# Fitting a helical minibinder to an archaeal UPF0200 protein

How do you grip a surface where greasy side chains lie right beside charged ones? Covering the first can mean stripping water from the second, which is costly unless you supply a partner. That is the problem posed by this largely helical site on ENF63_00575, a UPF0200 protein from the TACK group.

Here is the target: MNCGEKGLPSKKVVGIAGMPGAGKTLAAKIAKEMNFEVVVMGDIVREEAKKRGLAPNPENLGKLMLQMREKEGPAVIAKKCIPKIEEAKTDIVIVDGVRSLHEVKEFRRFFPNFIILAVHASPKTRFERLFKRKRSDDPEKWATFLERDMRELKVGLGHVIALADQLIVNEGSKAEFEEKVRDFLRKVIKDG

And here is our starting binder, 64 residues long: NSELFQMMMKNYLEMFQEFLEEAKKDGTLTEEQVKKLEELLKAFEKNPADGFEEFIDVFLEIFQ

Folding the sequences together gives this model.
């Protein structure tokens, strides 16, 4: 039941989606600098990994997040984030790491003003940023990169990015990307 | 976002083709594994709804 806690204003929630290395972390950092409260979906998986005694490397976290979705349903991580969003002290909340349309649907049941910002960069650009190398220089790191991307696509991240409400392409300078993020967030405040 | 979706799909097709060529040369994948993944990529290229999920599943199974 999404009663929205009768009589309370709905929070405006902005989900951030992006493949690894696209710039999602920097976007979330800027949001924090602008005093937005940020709920990190990946923290749900990291806390579960800690409970299981798993090292929190990208491989273990990726496998664990697939396992959680398979066992408890595709929206499990979103469901665990909803109380954290409701408890936030601000009317506008950023949710970092939306990965599937099932999660989008779950968030929209509770937050009618939910929108998605996609942050996109090509796989070549993202690999070079994460490893500071071309893929021909290190085939094992390239395989690791692809494995991580495949796990994100398996849960539905490609569909979330493709259907996002807003898009920021991060192929240029850091300064250009930062200004695009600030402009977007200023619009969220103004519209909100 | 159809244009973004098409660009993403083209980028991944190119990336996987290059990965499979290099993986065969350096022994990361057997020729049988490369052939299977190439067949799935061809199905994906003809119809993006086909072959992609199976490609991901087979890829992840190999690297488990």
């Amino acid at each position: 039941m999404n009663c929205g806690e009768k009589g309370l204003p709905s929070k405006k929630v902005v989900g951030i989606a992006g493949m690894p290395g696209a710039g999602k972390t920097l976007a979330a950092k800027i949001a924090k600098e602008m005093n937005f409260e940020v709920v990190v979906m990946g923290d749900i998986v990291r806390e579960e990994a800690k409970k299981r005694g798993l090292a929190p490397n990208p491989e273990n976290l990726g496998k664990l997040m697939l396992q959680m979705r398979e066992k408890e349903g595709p929206a499990v991580i979103a469901k665990k984030c909803i109380p954290k969003i409701e408890e936030a002290k601000t009317d506008i909340v950023i949710v970092d790491g939306v990965r599937s349309l099932h999660e989008v649907k779950e968030f929209r049941r509770f937050f009618p003003n939910f929108i998605i910002l996609a942050v996109h960069a090509s796989p070549k650009t993202r690999f070079e940023r994460l490893f500071k190398r071309k893929r021909s220089d290190d085939p094992e790191k390239w395989a690791t990169f692809l494995e991580r991307d495949m796990r994100e696509l398996k849960v539905g991240l490609g569909h979330v990015i493709a259907l996002a409400d807003q898009l920021i392409v991060n192929e240029g300078s850091k300064a250009e990307f930062e200004e695009k993020v600030r402009d977007f967030l200023r619009k969220v405040i103004k519209d909100g | 976002n159809s244009e973004l979706f098409q660009m993403m799909m083209k980028n991944y097709l190119e990336m996987f083709q290059e990965f499979l060529e290099e993986a065969k040369k350096d022994g990361t994948l057997t020729e049988e594994q490369v052939k299977k993944l190439e067949e799935l990529l061809k199905a994906f290229e003809k119809n993006p709804a086909d072959g992609f999920e199976e490609f991901i599943d087979v890829f992840l199974e190999i690297f488990q």

Every structure and verdict here is a computed prediction, with no laboratory measurement behind it. The binder touches the target mainly through its first and third helices. We compare each candidate with the baseline, the best design up to that point.

## 1. Candidate N11E

I'd call N11E a predicted winner for binding. On our first helix, Asn11 merely rests against the target's Pro123. Glutamate keeps that contact, reaches Ser122 and hydrogen-bonds to His120, while our Phe16 picks up Leu146. The longer reach to a polar partner probably explains the gain. This becomes the baseline.

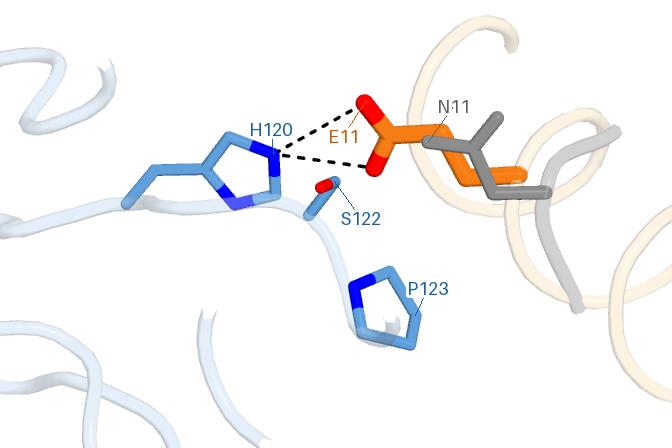
N11E beside His120, Ser122 and Pro123, with the old side chain gray, the new one orange and the target's residues blue. Dashes in these pictures mark polar contacts in a single prediction; only those that persist from model to model count as bonds in the text.

## 2. Candidate N1S, L4V

Carrying N1S and L4V, the binder is expected to attach more firmly. At our N-terminus, serine preserves the backbone hydrogen bond to the target's Ala162. The smaller Val4 keeps Ile161 and Ala162 but releases Leu167, and our Met7 now meets His120. Perhaps the helix settles better, though neither mutation is isolated. We carry both forward.

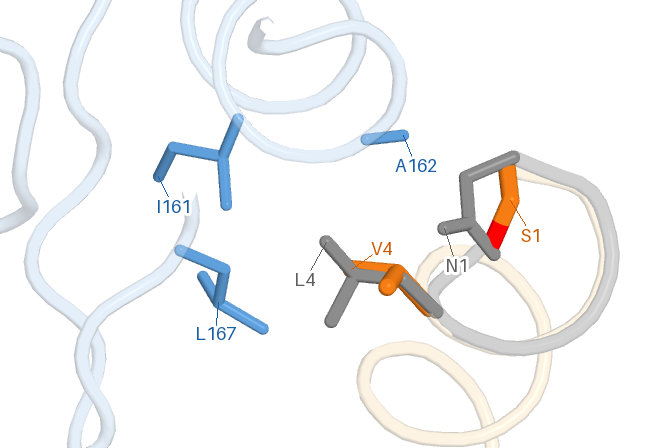
L4V and N1S near the target's Ile161, Ala162 and Leu167.

## 3. Candidate M7L, M8F, Y12R

With M7L, M8F and Y12R, predicted affinity falls far below the baseline. Look at our Tyr12: it lies against the target's Pro123, Met150 and Leu153 and hydrogen-bonds to Arg126 and Asp149. Arginine retains only Leu153 and brings positive charge near Arg126, making it my main suspect. Leu7 also nearly loses His120, although Phe8 adds Leu153 and Gly158.

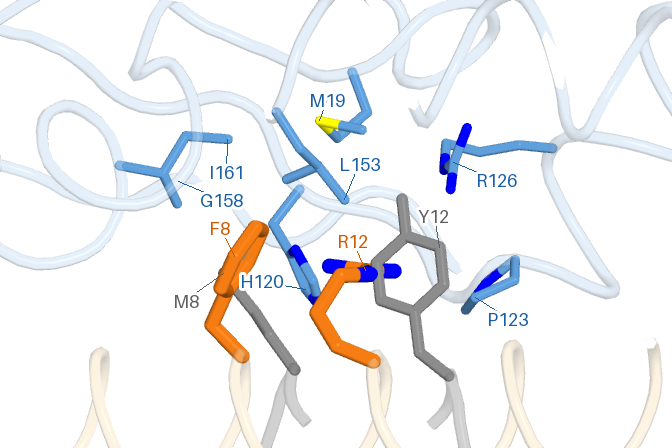
Y12R and M8F amid target residues including Pro123, Arg126, Leu153 and Ile161.

## 4. Candidate E18H, F52L

With E18H and F52L, the modelled complex seems about as tightly bound. Our Glu18 gives up a salt bridge to the target's Arg135, and position 52, on the third helix, lets go of Leu153. Neither replacement makes a lasting contact, so those interactions appear dispensable here. The baseline stays.

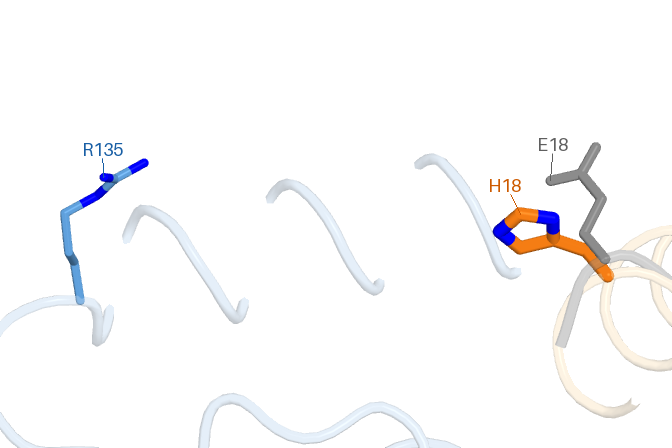
E18H beside the target's Arg135.

## 5. Candidate V4R, E22D

Carrying V4R and E22D, the design is predicted to be a weaker binder. Arg4 hydrogen-bonds to the target's backbone at Ile161 and Ala164, while position 22 stays out of contact. Farther away, our Asp26 loses Pro139 and Phe63 loses Ala143. New bonds at one end may come at the other end's expense.

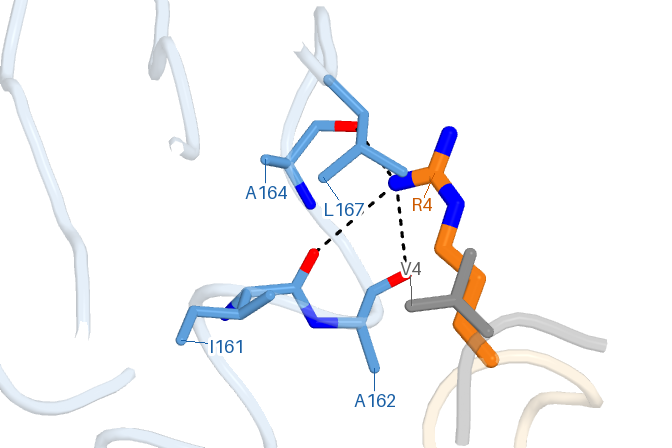
V4R with the target's Ile161, Ala162, Ala164 and Leu167.

## 6. Candidate Y12D, D26E, D57Q

The Y12D, D26E, D57Q variant looks like a far worse binder in the prediction. It has no reliable placement, so we reason from the old contacts. Aspartate removes our Tyr12 ring and could put negative charge beside the target's Asp149. Gln57 cannot keep the salt bridge to Lys154, and Glu26 lengthens a side chain touching Pro139. Any could contribute.

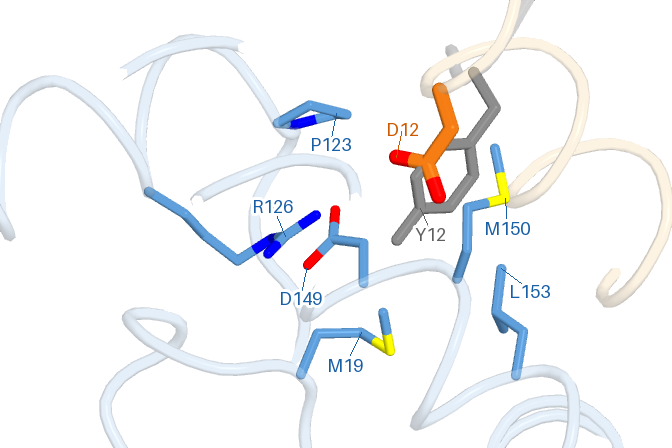
Y12D with target residues including Arg126, Asp149, Met150 and Leu153.

## 7. Candidate E11N, D26N, L60F

I'd call E11N, D26N and L60F, together, a heavy predicted loser. The model cannot place this binder with confidence. We undo the mutation that reached the target's His120, neutralize our residue beside Pro139, and enlarge Leu60, which fits against Glu147, Met150 and Arg151. The starting design docked with Asn11, so that reversal is probably not the whole story.

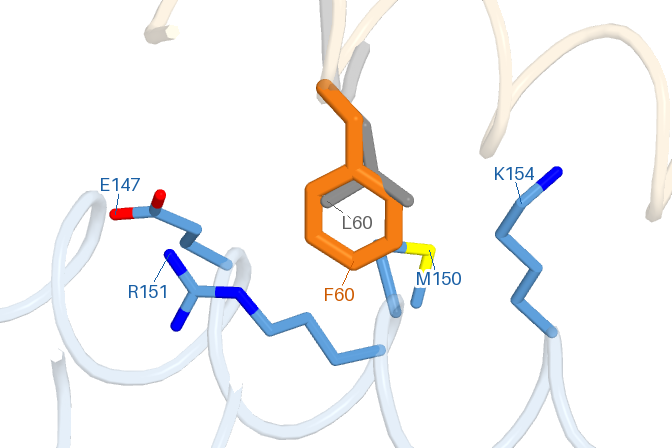
L60F laid onto the earlier design's pose, beside the target's Glu147, Met150, Arg151 and Lys154.

## 8. Candidate S1V, F19W, E22H

Carrying S1V, F19W and E22H, the binder is expected to hold on much less firmly. Our Phe19 nestles against the target's Trp142, Ala143 and Leu146; tryptophan only grazes the first two, suggesting that the bigger ring fits poorly. Val1 also touches Ala162 without the backbone hydrogen bond, and His22 merely brushes Pro139.

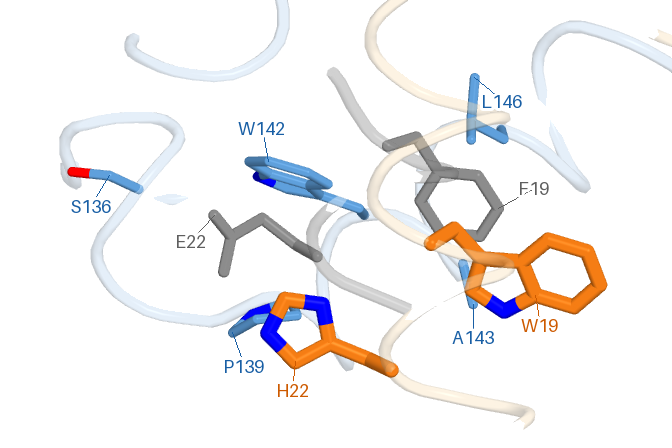
F19W and E22H near the target's Pro139, Trp142, Ala143 and Leu146.

## 9. Candidate F5Y, E18P, K42A

For F5Y, E18P and K42A, predicted affinity improves over the baseline. Our Phe5 scarcely reaches the target's Ala162, whereas tyrosine lies across Gly158, His159 and Ala162. Our Met9 gains Leu153 and Phe55 gains Met150, though Val4 loses Ile161. Pro18 forfeits the Arg135 salt bridge, and position 42, on the second helix, touches no target residue steadily. Tyrosine is the plausible contributor, but it isn't tested alone. All three enter the baseline.

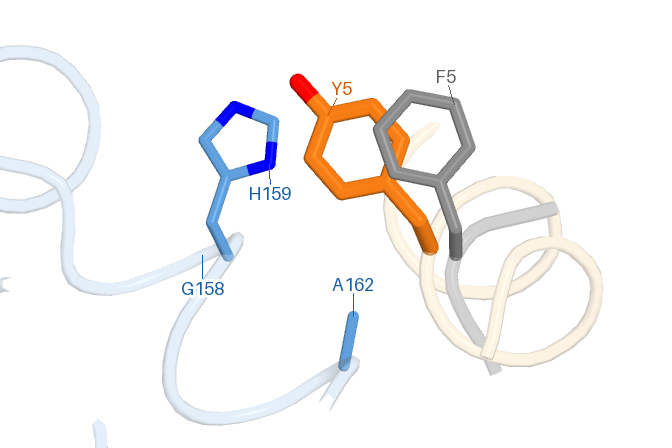
F5Y against the target's Gly158, His159 and Ala162.

## 10. Candidate Y5I, M7H

With Y5I and M7H, the modelled complex seems far more loosely bound. Ile5 no longer reaches the target's His159, and His7 swaps contact with His120 for a glancing touch on Ser122. Our Met8 trades Ile161 for Pro123, and Met9 loses Leu153. I read this as the first helix shifting into a poorer fit.

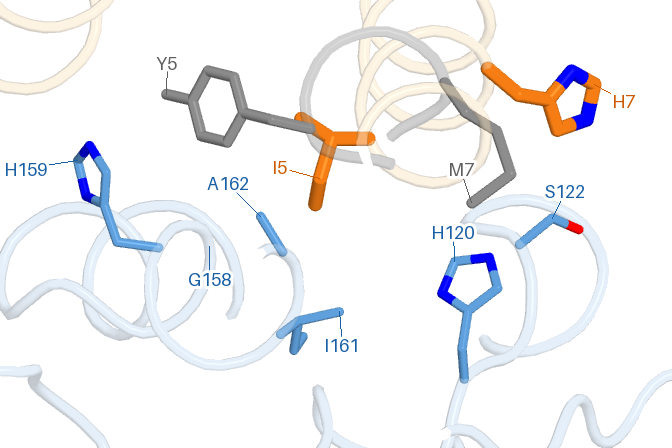
Y5I and M7H among target residues including His120, Ser122, His159 and Ala162.

## 11. Candidate A23W, K25E, E54D

Carrying A23W, K25E and E54D, the design probably binds more weakly, according to the model. Our Ala23 only skims the target's Pro139. Tryptophan reaches Ala143, but our Phe19 loses Ala143 and Leu146, and Asp26 loses Pro139. The new bulk may crowd its neighbors out. Positions 25 and 54 have no stable target contact before or after.

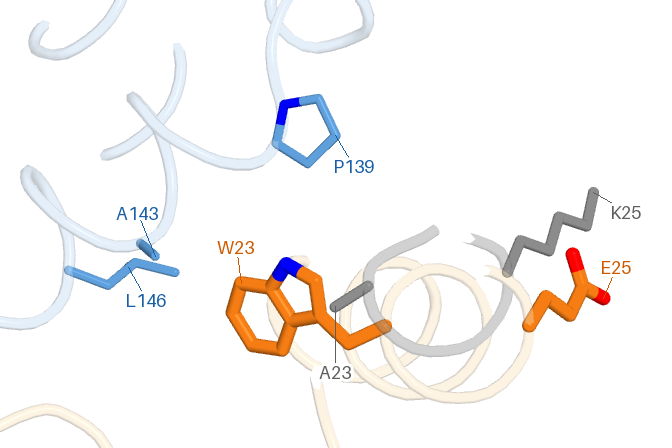
A23W and K25E with the target's Pro139, Ala143 and Leu146.

## 12. Candidate F16H

The F16H variant looks like a worse binder in the prediction. Histidine touches the target's Leu146 and Met150 just as phenylalanine does, so the contacts alone don't explain it. My inference is that a polar ring pays more to leave water and gets little back from these greasy partners.

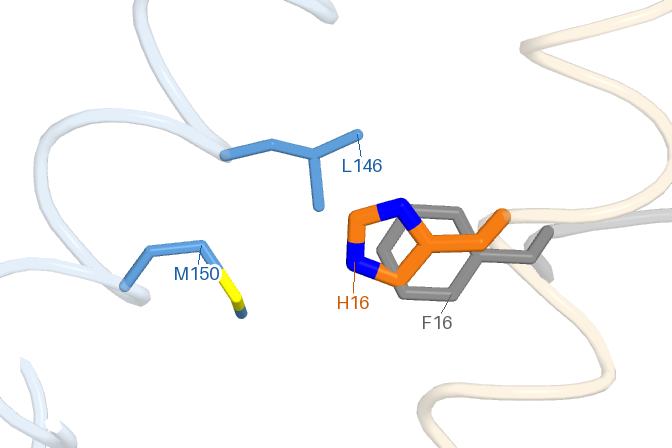
F16H against the target's Leu146 and Met150.

## 13. Candidate F19L, I56V

I'd call the pair F19L and I56V a predicted loser. Our Phe19 spans the target's Pro139, Trp142, Ala143 and Leu146, while leucine holds only Trp142. Our Met15 also moves from Trp142 to Phe127 and Phe145. Val56 keeps Met150, Leu153 and Lys154, so the lost ring is the likelier cause.

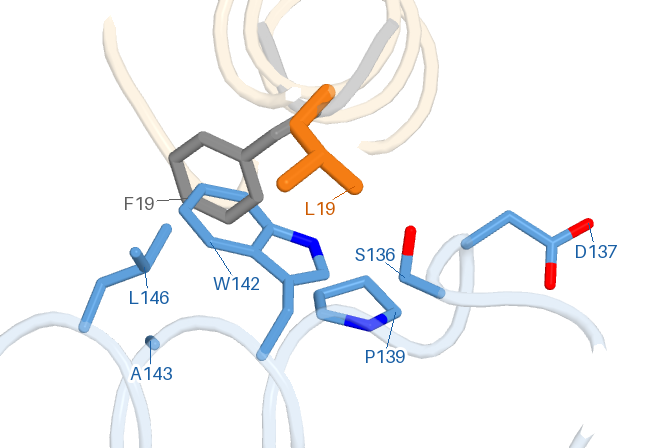
F19L near target residues including Pro139, Trp142, Ala143 and Leu146.

## 14. Candidate F16M, I56W, F59Y

Carrying F16M, I56W and F59Y, the binder is expected to attach far less firmly. No trustworthy arrangement emerges. All three of the original binder side chains converge on the target's Met150. Removing one ring, adding a bulky one and introducing a hydroxyl could each upset that close fit, and we cannot separate them.

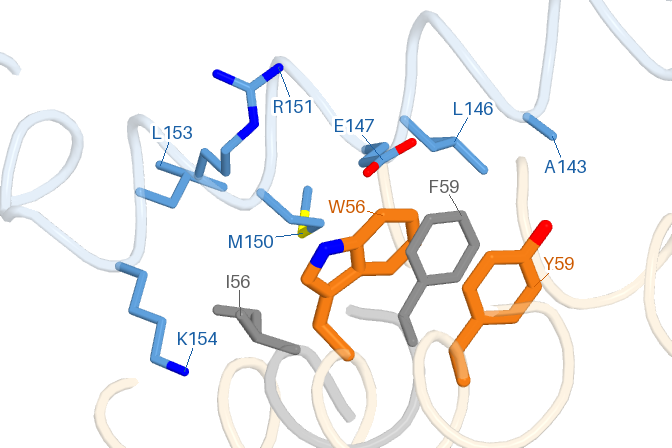
I56W and F59Y with target residues including Leu146, Met150, Leu153 and Lys154.

## 15. Candidate F19L, F52V

For F19L and F52V, predicted affinity drops sharply from the baseline. This time our Leu19 retains only the target's Leu146, and Val52 loses the contact Phe52 makes with Met150. Leucine at 52 was tolerated in candidate 4, which points toward position 19, although valine may add its own cost as a poorer helix former.

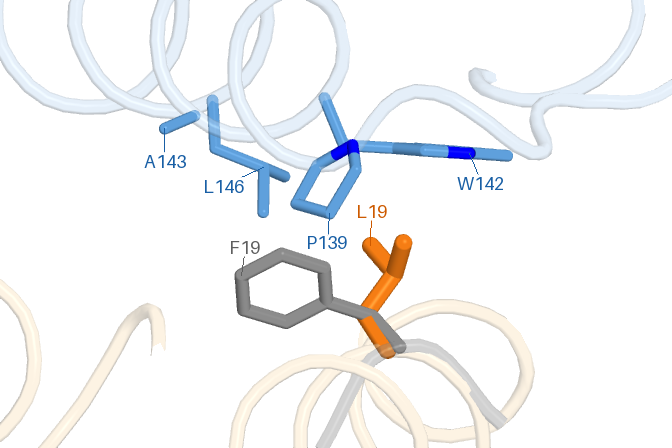
F19L beside the target's Pro139, Trp142, Ala143 and Leu146.

## What this target asks for

Our best design is candidate 9, carrying N1S, L4V, F5Y, N11E, E18P and K42A. It has a confidently modelled interface and is predicted to bind far better than the start.

Its sequence is: SSEVYQMMMKEYLEMFQPFLEEAKKDGTLTEEQVKKLEELLAAFEKNPADGFEEFIDVFLEIFQ

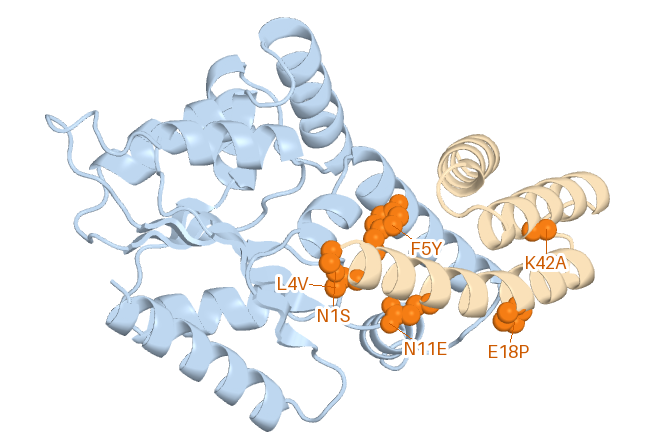
The final complex, target pale blue and binder pale orange, with side chains that differ from the start as orange spheres.

The predictions favor a hydrophobic center over the target's Leu146, Met150 and Leu153, supplied by the binder's Phe16, Ile56, Phe59 and Leu60. They favor phenylalanine at 19, across Trp142 and Ala143, and tyrosine at 12, whose ring covers nonpolar surface while its hydroxyl finds Arg126 and Asp149.

Around that center, they favor binder Glu11 reaching the target's His120, Met7 alongside, a compact Val4 by Ala162, and Tyr5 over Gly158 and His159. The salt bridge from our Asp57 to Lys154 remains, while the one to Arg135 appears optional.

As for what to avoid, the predictions disfavor histidine at 16 and, with less certainty because the mutations came in groups, charge at 12, leucine or tryptophan at 19, arginine at 4, and added bulk at 23, 56 or 60.